Engineer: The target is a nucleotidyltransferase family protein from Bifidobacterium: MTIKLDNGKLASIVKQYGVAELYVFGSVARDEALPDSDVDLLYRLKPGATLGMLSRQQLIDDLQHLFGREVSLLSYDSLIRHAQKSRASRMFLEHITPDLIRIV

The starting nanobody is: QVQLQESGGGLVQAGGSLRLSCAASGSSFRIIKMGWYRQAPGKQRELVAAIIGREIILYANSVKGRFTISRDNAANTVYLQMNSLKPEDTAVYYCNVEVRSDTGRVYDYWGQGTQVTVSS

How does it sit?

Analyst: All structures and binding effects here are computed, not measured. Numbering runs sequentially along each chain, without an antibody scheme. The binder's E55, I57 and Y59, in and just after CDR2, pair backbone to backbone with target I3, L5 and N7. Binder I52, I56 and L58 meet hydrophobic side chains nearby. In CDR1, I32 rests on target I101, while CDR3's R100 hydrogen-bonds to the backbone of target P98 and L100.

Engineer: Does E55A make the binder stick better?

Analyst: Yes, predicted binding improves. This CDR2 glutamate sits near target D31, so alanine probably relieves repulsion between like charges. The backbone bond to target I3 stays, although binder I56 loses its contact there. This variant becomes the incumbent, the design we build on.

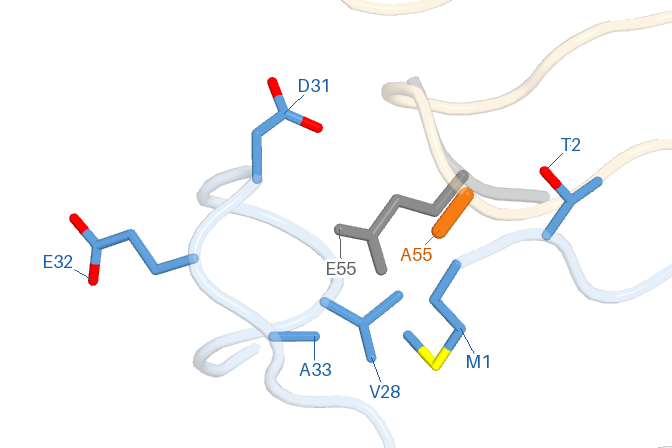
E55A near target V28 and D31, with the old side chain gray, the new one orange and target residues blue. Throughout, dashed lines are the polar contacts of just the one model drawn; the text counts only contacts that most of the models share.

Engineer: Would I32V with L58Y hurt?

Analyst: Yes, it's predicted to hurt badly. Valine still touches target I101, and the CDR2 tyrosine reaches target L10 as well as L5. But binder Y59 loses its backbone bonds to target L5 and N7, and framework L47 leaves N7. The ring may pry the pairing apart, though neither mutation is isolated.

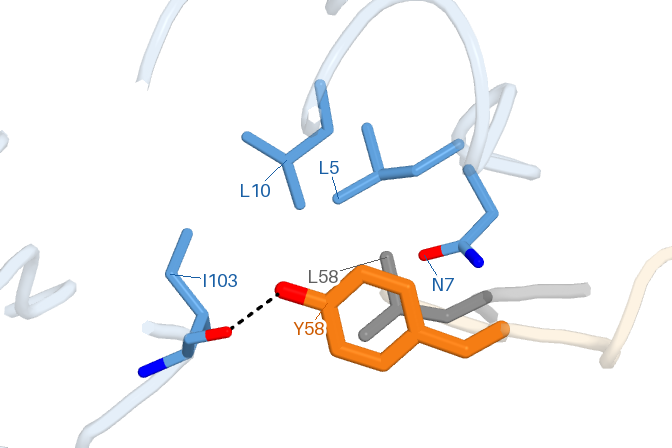
L58Y beside target L5, N7 and L10.

Engineer: Does binding survive G53A with R54N intact?

Analyst: Yes, and it is expected to improve, so both CDR2 mutations carry forward. Asparagine trades arginine's salt bridge with target D31 for a side-chain hydrogen bond, and alanine grazes target V24, V28, A29 and I101. Binder I52 and I56 lose some packing, so the contacts don't fully explain the gain.

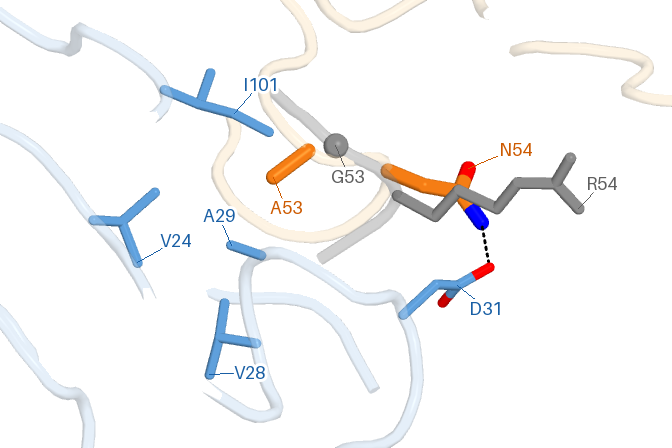
G53A and R54N near target V28, A29 and D31.

Engineer: Is I32K with Y59G a downgrade from the incumbent?

Analyst: Yes, a large predicted downgrade. Lysine still meets target I101, and glycine keeps the backbone bonds to target L5 and N7, so lost contacts aren't the explanation. A charge against isoleucine may be costly, or glycine may make the paired strand too flexible.

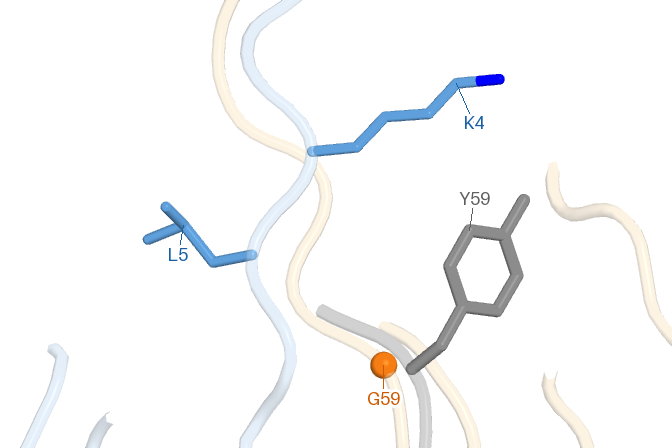
Y59G beside target K4 and L5.

Engineer: Does I32L improve the grip?

Analyst: No, computed binding stays roughly where it was. Leucine lies against target I101 as isoleucine does, suggesting either hydrophobic shape serves. The incumbent keeps I32.

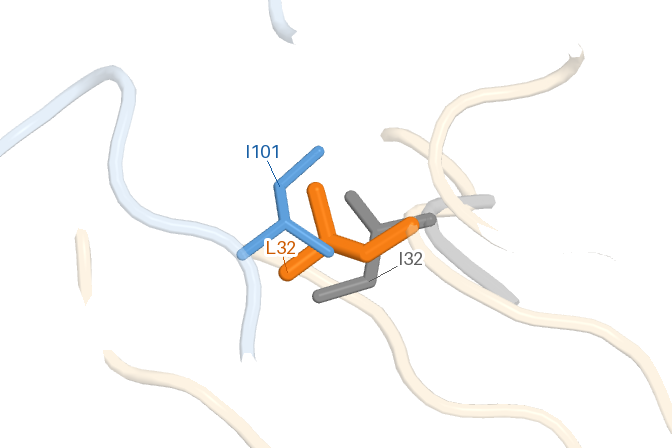
I32L beside target I101.

Engineer: Would N54W with R100F do harm?

Analyst: Yes, considerable harm is predicted. Tryptophan leans on target D31 without asparagine's hydrogen bond. Phenylalanine cannot donate arginine's bonds to the backbone of target P98 and L100, and only brushes that loop. Either polar loss could matter.

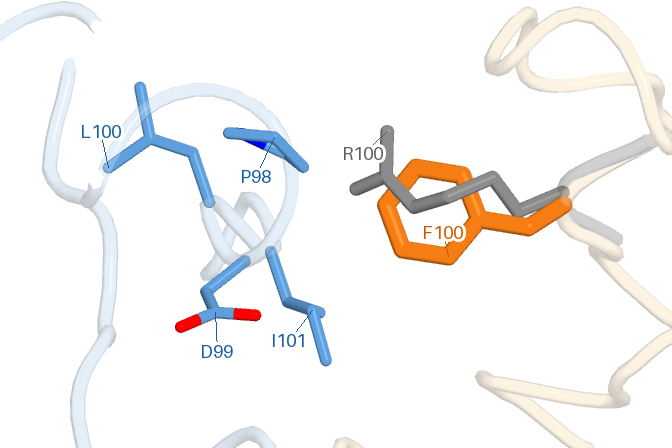
R100F near target P98 and L100.

Engineer: Does binding survive I52Y, L58A and R100F together?

Analyst: No, it weakens sharply in the prediction, and the variant has no reliable placement. In the incumbent, these positions touch target I103, L5 and the P98 and L100 backbone, respectively. Disturbing them together plausibly removes too much support.

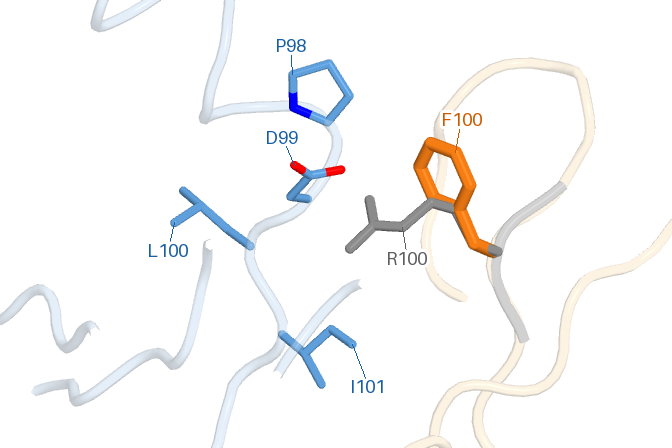
R100F near target P98 and L100, with the variant laid onto the earlier design's pose.

Engineer: Should I count I32V, I52H and A55Q as a downgrade?

Analyst: Yes, a steep one as modelled. These positions keep their contacts, while histidine adds a hydrogen bond to the backbone of target R102, and glutamine to that of target E32 and A33. The contacts don't explain the drop; perhaps burying polar groups costs more than the bonds repay.

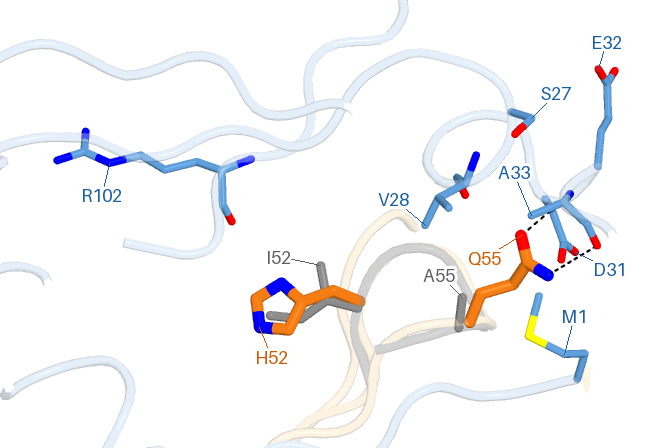
A55Q and I52H with target D31, E32, A33 and R102.

Engineer: Does S28G make it bind better?

Analyst: No, expected binding hardly moves. Neither residue at this CDR1 position touches the target consistently, and the incumbent stands.

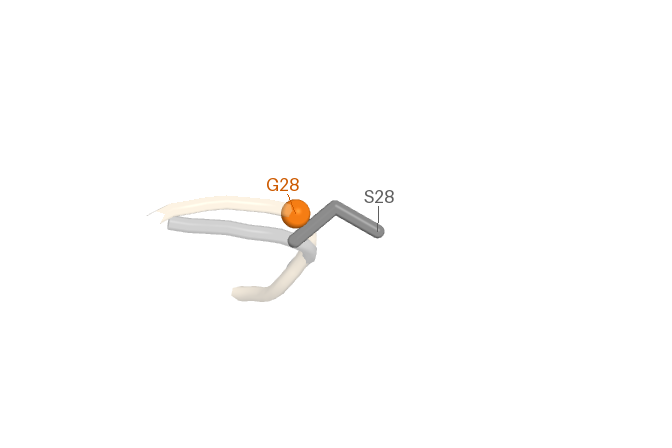
S28G, with no target residue close enough to draw.

Engineer: Would A55L with I56K hurt?

Analyst: Yes, predicted binding falls a long way. Binder I56 nestles against target L5 and V24, whereas lysine goes to target N7 and I103 in a shifted pose. Leucine finds hydrophobic contacts, but the backbone bond to target I3 is gone. The nonpolar patch probably accommodates a charge poorly.

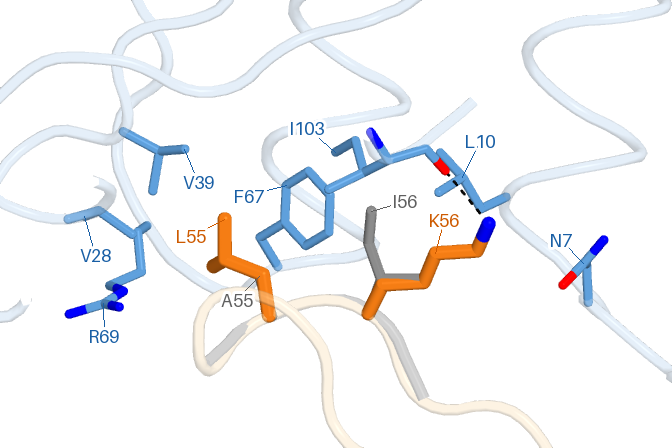
I56K and A55L near target N7, F67 and I103, with the old binder laid onto the new pose.

Engineer: Does binding come through I32L, A55K and D102P intact?

Analyst: No, it is computed to weaken. Lysine keeps the bond to target I3 and even gains a salt bridge with target D31. I32L retains its contact and is neutral alone, pointing toward lysine's bulk or proline's constraint on CDR3, although binder position 102 makes no steady contact.

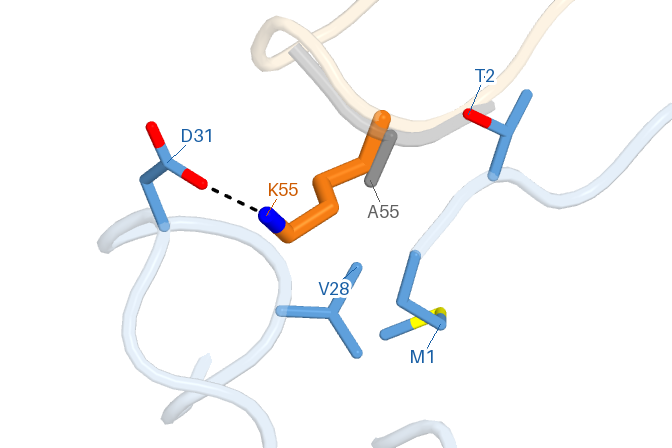
A55K near target M1, V28 and D31.

Engineer: Is N54Y with A55L a step down?

Analyst: Yes, a predicted step down. Tyrosine touches target D31 but loses the hydrogen bond. Leucine keeps the backbone pairing and adds packing against target M1, T2, I3 and V28, which apparently fails to compensate or itself crowds the site.

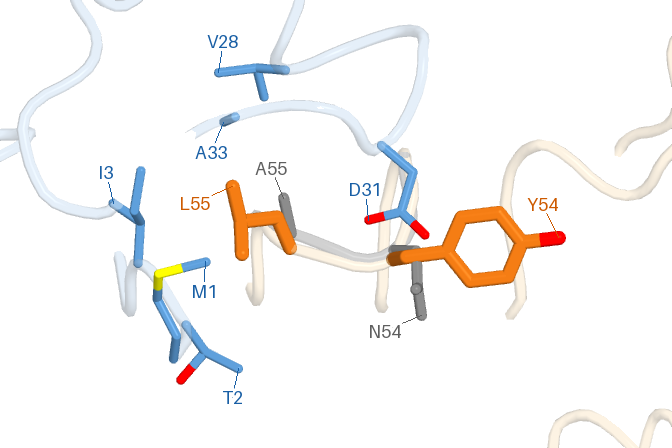
A55L and N54Y near target I3, V28 and D31.

Engineer: Do A55L, I56A and I57L make it stick better?

Analyst: No, they make modelled binding far worse. The pose moves: binder positions 55 and 57 lose their pairing with the target's I3 to L5 strand, position 56 leaves target L5 and V24 for I103, and N54 releases target D31. The isoleucines, which favor strands, may help hold the alignment.

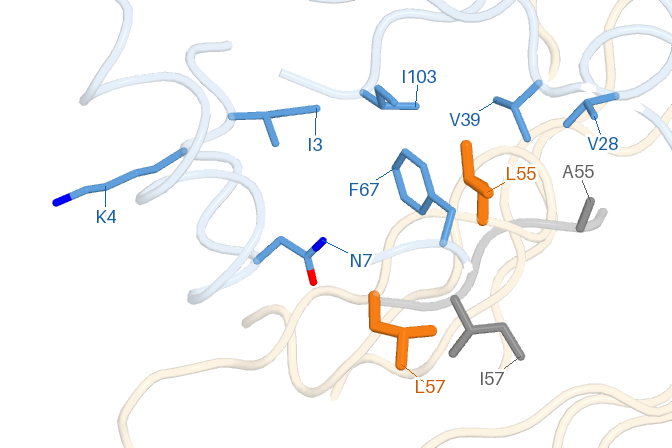
I57L and A55L with target I3, K4, N7 and F67.

Engineer: Would S101D hurt?

Analyst: No, no real effect is predicted. This CDR3 position has no lasting target contact as serine or aspartate, and the mutation is not kept.

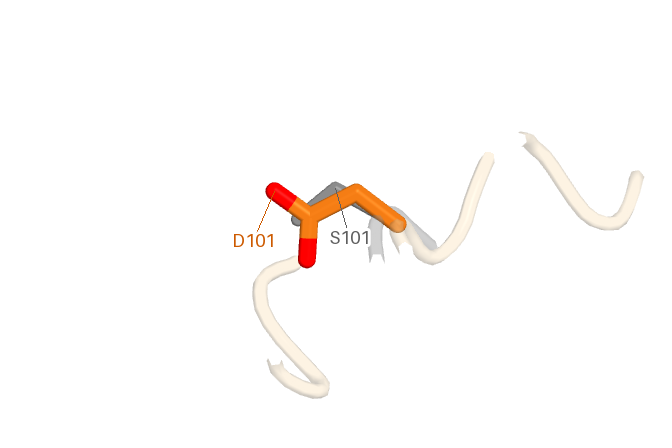
S101D, with no target residue near enough to show.

Engineer: Does binding survive S28G, Y59S and T103R?

Analyst: Yes, and it is predicted to improve, making this the incumbent. Serine preserves the backbone bonds to target L5 and N7, while neighboring binder L58 gains contact with target N7 and L10. Removing the ring may let that stretch settle closer. S28G is neutral alone, but T103R in CDR3 could contribute despite making no steady contact.

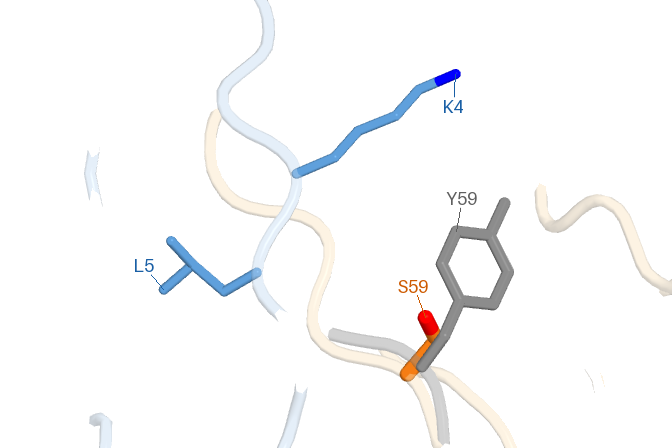
Y59S beside target K4 and L5.

Engineer: Is the I32P, A55F and I56T variant a downgrade?

Analyst: Yes, a severe one by prediction, with no trustworthy pose. Proline might distort CDR1 where it meets target I101, phenylalanine might crowd the pairing at target I3, and threonine offers target L5 and V24 less hydrophobic surface.

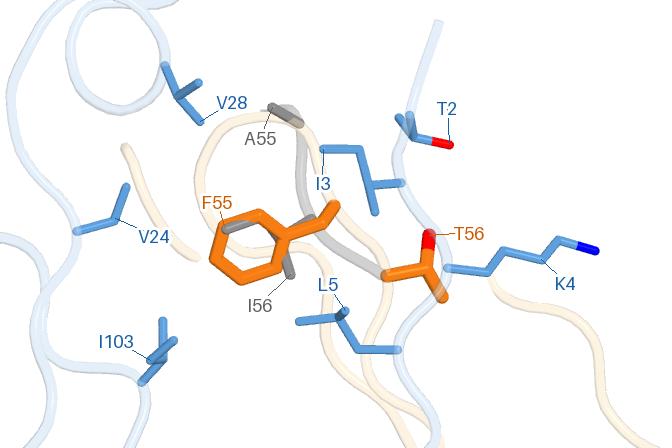
A55F and I56T with target I3, L5, V24 and V28.

Engineer: Which design is best overall?

Analyst: The one carrying S28G, G53A, R54N, E55A, Y59S and T103R, predicted to bind far better than the start, with a confidently modelled interface: QVQLQESGGGLVQAGGSLRLSCAASGSGFRIIKMGWYRQAPGKQRELVAAIIANAIILSANSVKGRFTISRDNAANTVYLQMNSLKPEDTAVYYCNVEVRSDRGRVYDYWGQGTQVTVSS

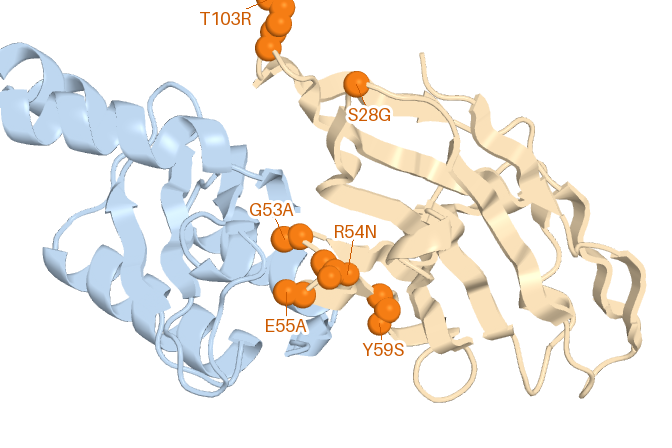
The final complex, with the target pale blue, the binder pale orange and side chains that differ from the start as orange spheres.

Engineer: What does this target want from a binder?

Analyst: The predictions favor backbone pairing from binder positions 55, 57 and 59 to target I3, L5 and N7, with small side chains at its ends: alanine at 55 and serine at 59. Around it they favor aliphatic residues: binder I56 on target L5 and V24, L58 on target L5 and L10, I52 on target I103, and isoleucine or leucine at 32 on target I101. Binder N54 and R100 supply hydrogen bonds to target D31 and the P98 and L100 backbone.

They argue against an acidic or bulky residue at binder position 55, replacing I56, and aromatic rings at 54, 58 or 100, though most of that evidence comes from combined mutations. Extra contacts alone do not ensure better predicted binding.